User: The target is a DUF2470 domain-containing protein from Gammaproteobacteria: MAISQEHLAGIISHMNDDHEDALVLYAHAFVDRKDVTSAKLVDLDRDTITLELADGERLIVPVTAPIETAGDAHKVLVAMVKQGREKLAS

The starting antibody Fv, numbered sequentially along each chain, is: VH: QVQLQQSGAELARPGASVKLSCKATGYDLSIYAIQWVKQRPGQGMEWIGAIDAGYETTRYTQKFKGKATLTADKSSSTAFMQLRSLASEDSAVYYCARPDYLGGKSILRYWGQGTTLTVSS VL: QAVVTQESALTTSPGETVTLTCRSSTGAVTEENKANWVQEKPDHLFTGLIGGTSFRAPGVPARFSGSLIGDKAALTITGAQTEDEAIYFCALNYSSHLVFGGGTKLTVL

Modelled complex:
Amino acid sequence: MAISQEHLAGIISHMNDDHEDALVLYAHAFVDRKDVTSAKLVDLDRDTITLELADGERLIVPVTAPIETAGDAHKVLVAMVKQGREKLAS
Amino acid sequence: QVQLQQSGAELARPGASVKLSCKATGYDLSIYAIQWVKQRPGQGMEWIGAIDAGYETTRYTQKFKGKATLTADKSSSTAFMQLRSLASEDSAVYYCARPDYLGGKSILRYWGQGTTLTVSS
Amino acid sequence: QAVVTQESALTTSPGETVTLTCRSSTGAVTEENKANWVQEKPDHLFTGLIGGTSFRAPGVPARFSGSLIGDKAALTITGAQTEDEAIYFCALNYSSHLVFGGGTKLTVL
């Protein structure tokens, strides 16, 4: 993965500051954890993101396309919101 | 290089509506929310709200709900703020701004040049 | 509802150290308020200086530093220069809303 630690920290803080509801959506839609009401992003790599739940449980969520760059992270995470909304609406 | 280019000065009458624009260049508009700020002469600044074109979300300060509507057009890389039911207190300079997330810290790093709105009878 | 308060004006001289403060009506300013400092120069030229209390934006001169001092956020200019004459706004985050102070007009004589 070609994401620097500084860019990774920026992605994590951006998602946690502004998009906690997207993180919850990912848990619901992609790993069927509809009991989740709060989540923080703690890590991501090429194939997964790692969420930390309110009780400290770590939840691994597969991404729907590979993340190679910081730009990929944004595109994939935005696309996963749309994909997740569609999946849960059906 | 990141730039936020705002639309030109506006003159409006009470009761009218106006739509201000903020064109973002040097990055993909969908990545970071555009913030909107009001500044009246001799007064501080008021945060109006923010629009995230990627996640398709908006946030507003309570005072501006019903007054301001934030939209974005990703294809033109432009964020918009519509102000309705204009009154003299809406006369101000309006700024768009974009945060940056550096070292895990949020900074209001990039600012447009402002759009002056004058509401007069 | 929160009110953010700054000195209305301060005067300093080139080479001196000056500190601007930012107070919250709700209590002590903490790291959770993610204090931001923004510089306004003539003709509405705004530049973000500091965010997250102390993190300086790239390209901002090292003489600008941010901190918490007592119950306030602070912007310190160490060795002020004439070009630092400007209005300085702080902004504090309260949950997901931002509140600006009234701004401090800094004069460098």
């Amino acid at each position: 993965m070609a994401i620097s630690q500084e860019h990774l920290a920026g992605i994590i803080s951006h998602m946690n500051d502004d998009h906690e509801d997207a993180l919850v959506l990912y848990a619901h839609a992609f790993v069927d954890r509809k009991d989740v009401t709060s989540a923080k992003l703690v890590d991501l790599d090429r194939d997964t993101i790692t969420l930390e739940l309110a009780d400290g449980e770590r939840l691994i969520v597969p991404v729907t396309a590979p993340i190679e760059t910081a730009g990929d992270a944004h595109k994939v995470l935005v696309a996963m919101v749309k994909q997740g909304r569609e999946k849960l609406a059906s | 290089q990141v730039q936020l280019q705002q639309s030109g000065a506006e003159l409006a009458r009470p009761g009218a509506s106006v739509k201000l624009s903020c064109k973002a260049t040097g990055y993909d508009l969908s990545i970071y929310a555009i913030q909107w700020v009001k500044q009246r002469p001799g007064q501080g600044m008021e945060w109006i709200g923010a629009i995230d074109a990627g996640y398709e979300t908006t946030r507003y300060t309570q005072k501006f709900k019903g007054k301001a509507t934030l939209t974005a057009d990703k294809s033109s890389s432009t964020a918009f703020m519509q102000l309705r039911s204009l009154a003299s207190e809406d006369s101000a300079v309006y700024y768009c701004a974009r945060p940056d997330y550096l070292g895990g810290k949020s900074i209001l790093r990039y600012w447009g040049q402002g759009t002056t709105l004058t509401v007069s009878s | 509802q929160a009110v953010v308060t700054q000195e209305s004006a301060l005067t300093t001289s080139p080479g001196e150290t000056v500190t601007l403060t930012c107070r919250s009506s709700t209590g002590a300013v903490t790291e959770e308020n993610k204090a931001n400092w923004v510089q306004e120069k003539p003709d509405h030229l705004f530049t973000g200086l500091i965010g997250g209390t102390s993190f300086r934006a790239p390209g901002v001169p090292a003489r600008f530093s941010g901190s918490l001092i007592g119950d306030k956020a602070a912007l310190t200019i160490t060795g002020a220069q004439t070009e630092d004459e400007a209005i300085y706004f702080c902004a504090l985050n309260y949950s997901s809303h931002l509140v600006f102070g009234g701004g401090t007009k800094l004069t460098v004589l």

Model: All structures and outcomes here are computed predictions, untested by experiment.

User: Is heavy-chain Y55F + P99L + L102I with light-chain N93K likely to hurt the interaction?

Model: No, it is predicted to help, and this mutant becomes the template. Light-chain K93 forms salt bridges with target D17 and D18, where asparagine had no lasting contact. Heavy-chain F55 keeps tyrosine's contacts with target M15, H19, V78 and V81, adding L77 but losing A22 and a backbone hydrogen bond to R85. Heavy-chain L99 and I102 contribute little direct contact. Matching an acidic patch and a largely nonpolar one may both help, but no single mutation can take the credit.

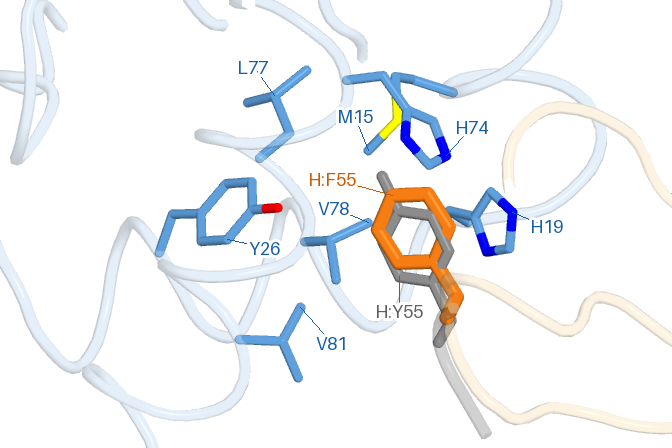
Heavy-chain Y55F near target M15, H19, L77, V78 and V81, with the old side chain gray, the new one orange and target residues blue. Dashes in these pictures mark polar contacts in a single prediction; some don't hold up in repeat predictions, and the text doesn't count them.

User: What's the effect of heavy-chain I31L + G54Q + G104K with light-chain K34N?

Model: Negative, and strongly so: the prediction no longer settles on a reliable complex. In the template, light-chain K34 pairs with target D17, a salt bridge asparagine cannot make. Heavy-chain G104 hydrogen-bonds to target S13 through the backbone, while I31 and G54 lie lightly against the target. Lost charge or crowding could be responsible, but the causes can't be separated.

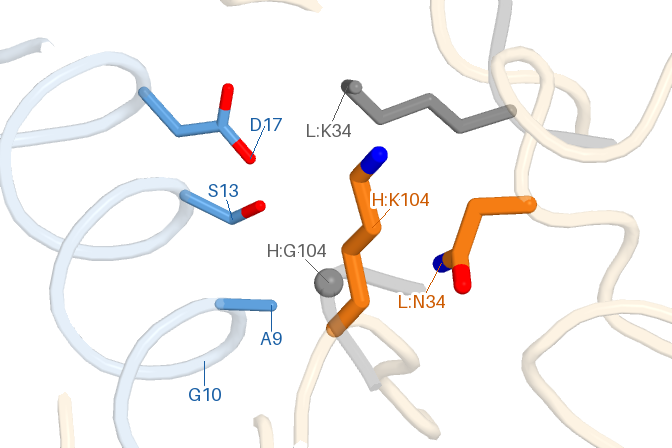
Heavy-chain G104K and light-chain K34N, with target A9, G10, S13 and D17.

User: Assess whether light-chain S96P damages binding.

Model: It doesn't; predicted binding improves, and P96 joins the template. Neither serine nor proline holds a contact with the target here, so contacts don't explain the gain. Proline may steady CDR-L3, the loop carrying light-chain K93.

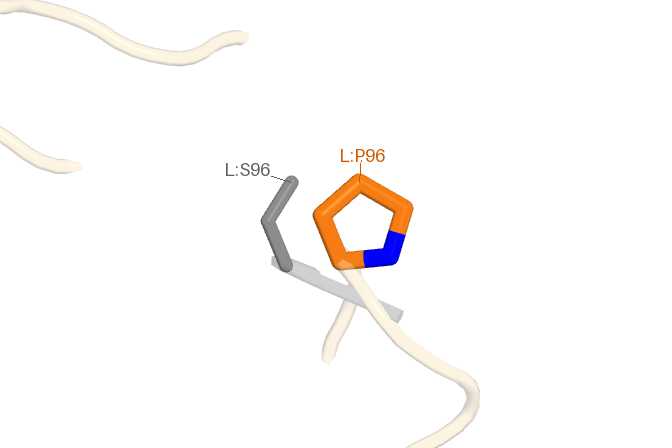
Light-chain S96P, with no target residue near enough to be drawn.

User: Would you expect heavy-chain R59N to help the antibody engage the target?

Model: No, predicted engagement is about the same, so the template keeps R59. This CDR-H2 arginine only grazes target D18, and asparagine makes no lasting contact, so there seems little to lose in this template.

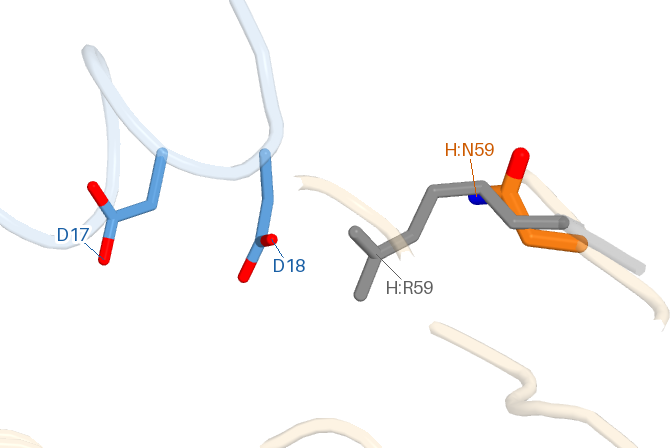
Heavy-chain R59N, with target D17 and D18.

User: Does the heavy-chain S30T + I31K + T57V + G103N mutant lose affinity?

Model: Yes, it is predicted to, and the template stands. T30 retains the backbone hydrogen bond to target H74, and V57 brushes target H19 as threonine did. K31 and N103 rest against target H74 and E6 respectively, more firmly than the residues they replace. The contacts don't account for the loss, and closer contact evidently doesn't guarantee a better design.

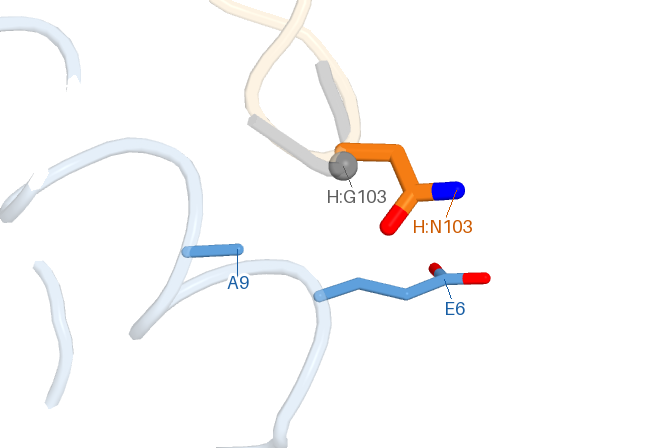
Heavy-chain G103N, with target E6 and A9.

User: What does heavy-chain F55W do to the strength of the complex?

Model: It weakens it greatly in the prediction, so F55 stays. Tryptophan meets the same target residues, M15, H19, L77, V78 and V81, and even adds a hydrogen bond to H19. The contacts alone don't explain this, but the double ring may be too bulky for a site that accommodates phenylalanine or tyrosine.

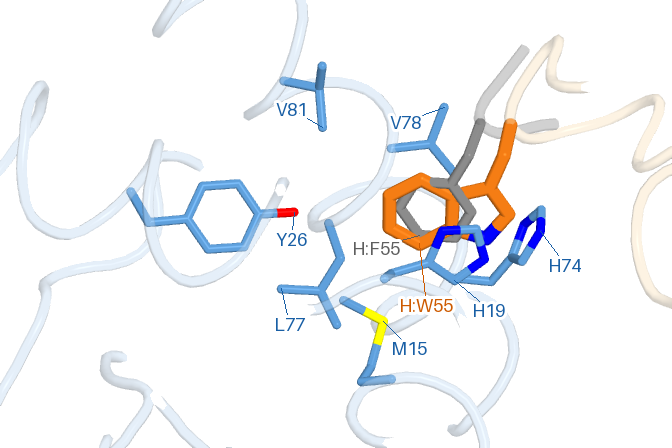
Heavy-chain F55W, with target M15, H19, Y26, L77, V78 and V81.

User: Is heavy-chain I31R likely to hurt the interaction?

Model: No, it should help according to the prediction, and R31 enters the template. Isoleucine at this CDR-H1 position only skims target H14 and H74, whereas arginine lies against H74. Its long side chain and flat guanidinium group plausibly suit the histidine ring better than a short, branched one does.

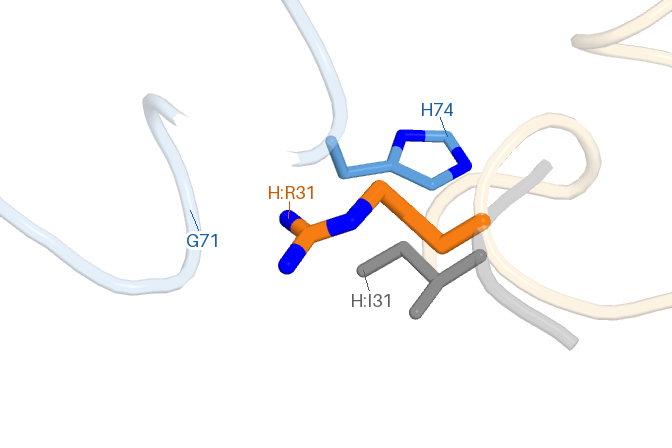
Heavy-chain I31R, with target G71 and H74.

User: What's the effect of heavy-chain L29F on binding?

Model: Neutral, as modelled, so the template keeps L29. Although it is in CDR-H1, neither residue engages the target, and the loop apparently tolerates either hydrophobic side chain.

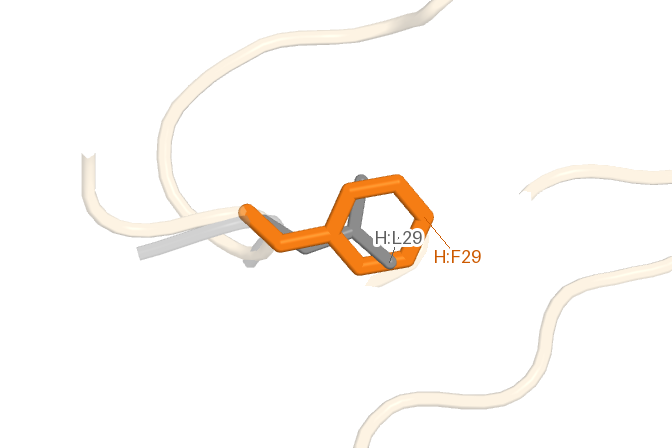
Heavy-chain L29F, with no target residue within drawing range.

User: Assess whether heavy-chain R31G + G103N + I107L with light-chain K93Q damages binding.

Model: It does; predicted binding suffers badly, and the template is unchanged. Heavy-chain G31 hardly reaches target H74, and light-chain Q93 loses the salt bridge to target D18. Heavy-chain N103 settles against target E6, while position 107 stays off the interface. Heavy-chain R59 also shifts, trading its bonds to target D21 and the D18 backbone for a salt bridge with D18. Removing two engaged basic side chains is a likely cause, though this mutant can't apportion the blame.

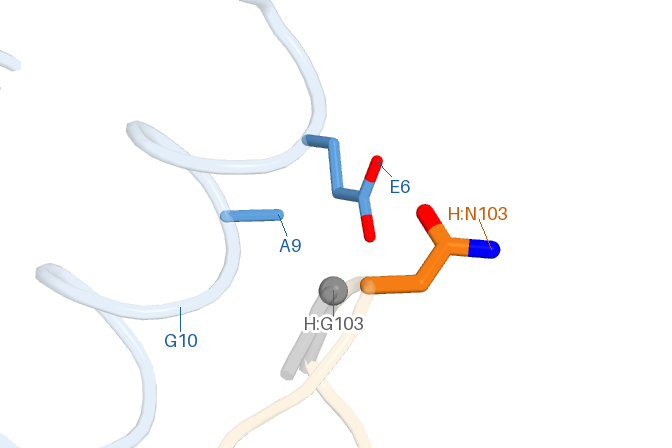
Heavy-chain G103N, with target E6, A9 and G10.

User: Would you expect heavy-chain R31G alone to help engagement?

Model: No, it is predicted to hinder engagement severely, so R31 stays. Without a side chain, the position keeps only a faint contact with target H74, and extra contact between light-chain K34 and target D17 doesn't compensate. This mutation is therefore enough by itself to cause a large loss.

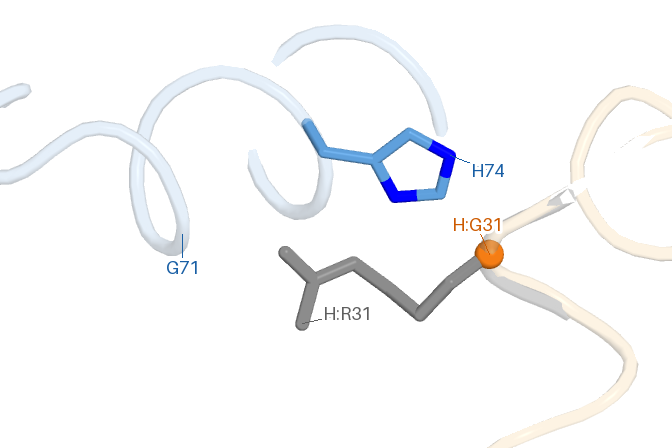
Heavy-chain R31G, with target G71 and H74.

User: Does heavy-chain D52T + R59F + Y101N with light-chain K93T lose affinity?

Model: Yes, the predicted loss is large, with no dependable bound arrangement, and the template is retained. In the template, heavy-chain D52 hydrogen-bonds to target H19, R59 pairs with target D21, and Y101 lies along the target helix from G10 to D18. Light-chain K93 pairs with target D18. Replacing all four probably strips away too much of the polar network, though their individual shares are unknown.

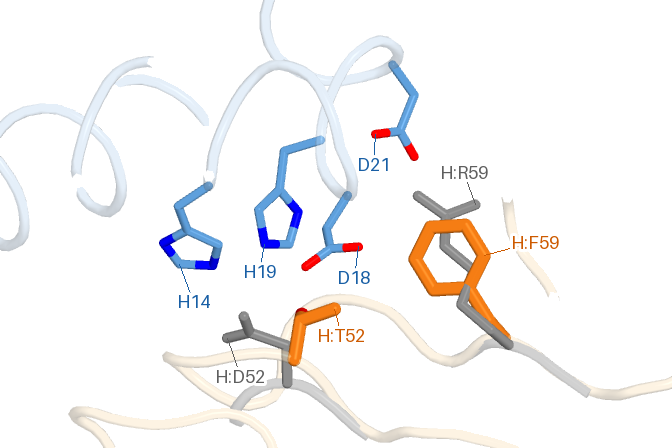
Heavy-chain R59F and D52T, overlaid on the template's pose, with target H14, D18, H19 and D21.

User: With heavy-chain R31 now in the template, what does heavy-chain F55W do to the strength of the complex?

Model: Again the modelled complex is much weaker, and F55 is kept. Tryptophan covers the same patch and hydrogen-bonds to target H19, but heavy-chain R59 loses its salt bridge to target D21 and its hydrogen bond to the D18 backbone. That fits the idea of an oversized ring disturbing the fit of CDR-H2.

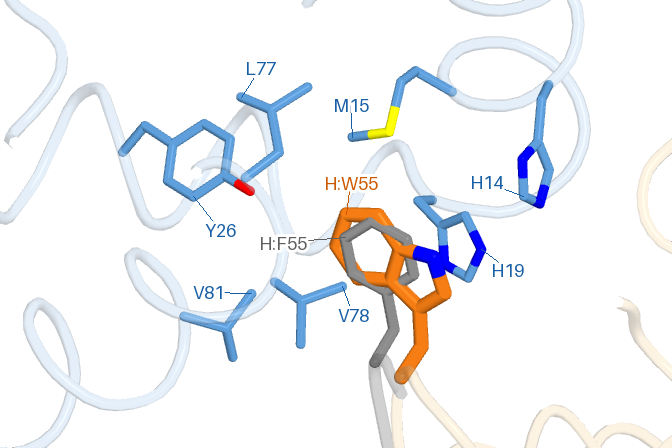
Heavy-chain F55W, with target H14, M15, H19, L77, V78 and V81.

User: Is heavy-chain R31Q likely to hurt the interaction?

Model: Yes, the prediction has it hurting a great deal, so arginine remains. Glutamine makes only glancing contact with target H14 and H74, much as isoleucine did. A fairly long polar side chain seems insufficient; arginine's extra reach, charge or flat tip may be what matters.

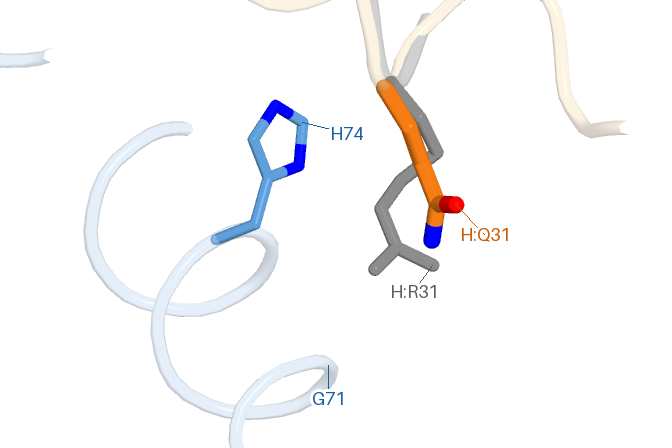
Heavy-chain R31Q, with target G71 and H74.

User: What's the effect of heavy-chain R31K with light-chain K93R + S95G + P96G?

Model: Negative, by prediction, and the template stands. Heavy-chain K31 still rests on target H74, and light-chain R93 preserves the contact with target D17 and the salt bridge to D18. However, light-chain G95 loosens serine's contact with D17, and heavy-chain R59 loses its pairing with target D21. Two glycines may make CDR-L3 too flexible, or lysine may be an imperfect substitute for arginine; neither is tested alone.

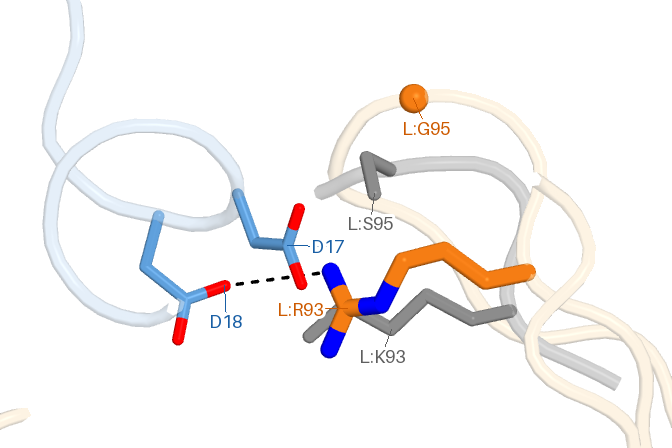
Light-chain K93R and S95G, with target D17 and D18.

User: Assess whether heavy-chain Y101Q damages binding.

Model: It does; computed binding falls sharply, so Y101 stays. This CDR-H3 tyrosine lies across target G10, S13, H14, D17 and D18 and hydrogen-bonds to both aspartates, while glutamine merely brushes H14. Light-chain K93 also eases away from target D17, and a new hydrogen bond from light-chain S95 to D17 doesn't make up the difference. Tyrosine likely suits this helix by combining a broad ring with a polar tip.

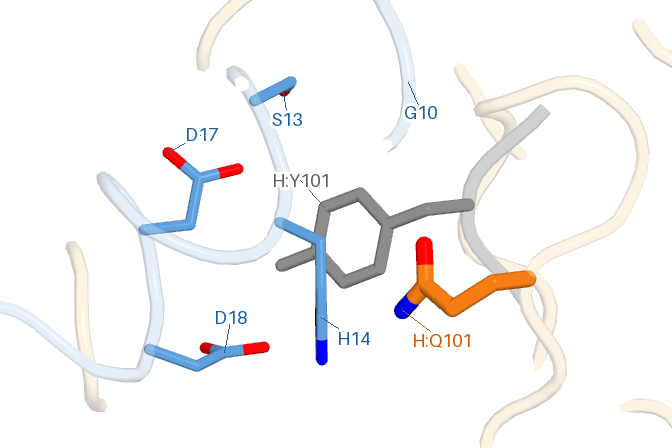
Heavy-chain Y101Q, with target G10, S13, H14, D17 and D18.

User: Would you expect heavy-chain E56D to help engagement?

Model: No, engagement seems unaffected in the prediction, and the template keeps E56. The shorter aspartate gives up the salt bridge to target R85, while light-chain S95 gains a hydrogen bond to target D17. Either the bridge is worth little or the changes offset each other.

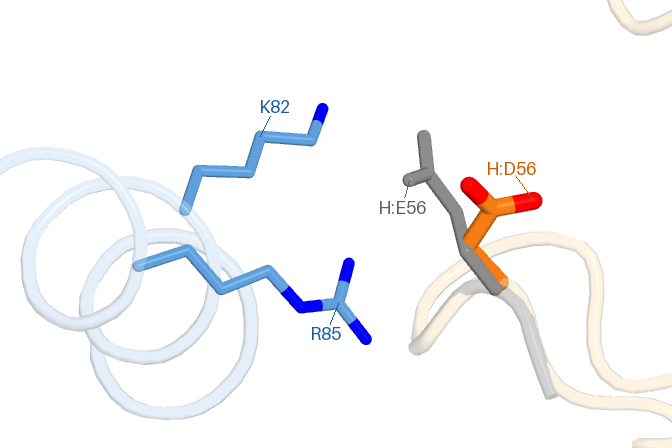
Heavy-chain E56D, with target K82 and R85.

User: Does the heavy-chain G104Q mutant lose affinity?

Model: No, predicted affinity is preserved, and with no gain the template keeps G104. Glycine lightly touches target A9, G10 and S13, and glutamine does the same with A9 and S13. This part of CDR-H3 appears to have room for a side chain without profiting from this one.

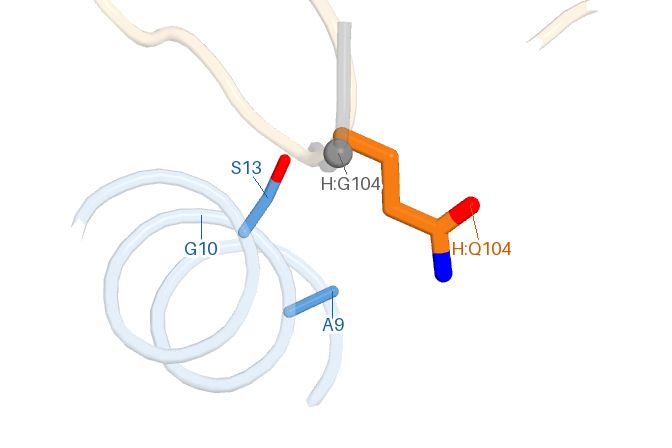
Heavy-chain G104Q, with target A9, G10 and S13.

User: Which design is best overall?

Model: The current template, which is predicted to bind far better than the starting antibody, with a confidently modelled interface. It carries heavy-chain I31R + Y55F + P99L + L102I and light-chain N93K + S96P.

Its sequence is: VH: QVQLQQSGAELARPGASVKLSCKATGYDLSRYAIQWVKQRPGQGMEWIGAIDAGFETTRYTQKFKGKATLTADKSSSTAFMQLRSLASEDSAVYYCARLDYIGGKSILRYWGQGTTLTVSS VL: QAVVTQESALTTSPGETVTLTCRSSTGAVTEENKANWVQEKPDHLFTGLIGGTSFRAPGVPARFSGSLIGDKAALTITGAQTEDEAIYFCALKYSPHLVFGGGTKLTVL

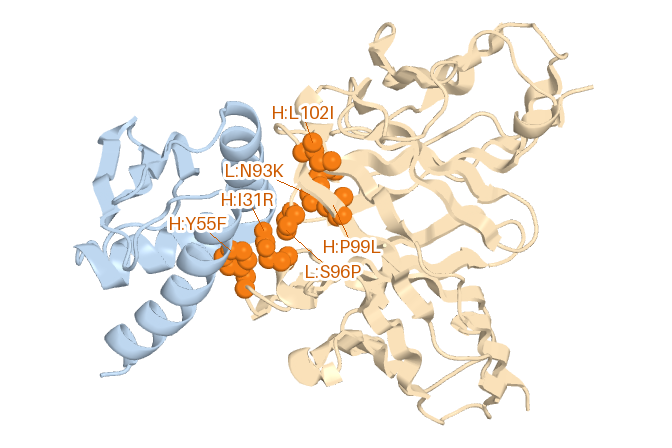
The whole final complex, with the target pale blue, the antibody pale orange and side chains that differ from the start as orange spheres.

User: What does this target want from a binder?

Model: The predictions most clearly favor three heavy-chain residues: arginine at 31 against target H74, phenylalanine at 55 on the patch formed by target M15, H19, L77, V78 and V81, and tyrosine at 101 along the target helix from G10 to D18.

They also favor basic side chains at light-chain 34 and 93, facing target D17 and D18, and aspartate at heavy-chain 52, bonding to target H19, although these positions change only alongside others. Light-chain P96 helps, perhaps by stiffening its loop. Heavy-chain 29, 56, 59 and 104 each tolerate the one substitution tried there alone, though R59 is tested before it pairs with target D21.

The predictions argue against glycine or glutamine at heavy-chain 31, tryptophan at 55 and glutamine at 101, and against removing several charged or hydrogen-bonding contacts together. An added hydrogen bond or closer contact is not in itself a sign of a better design.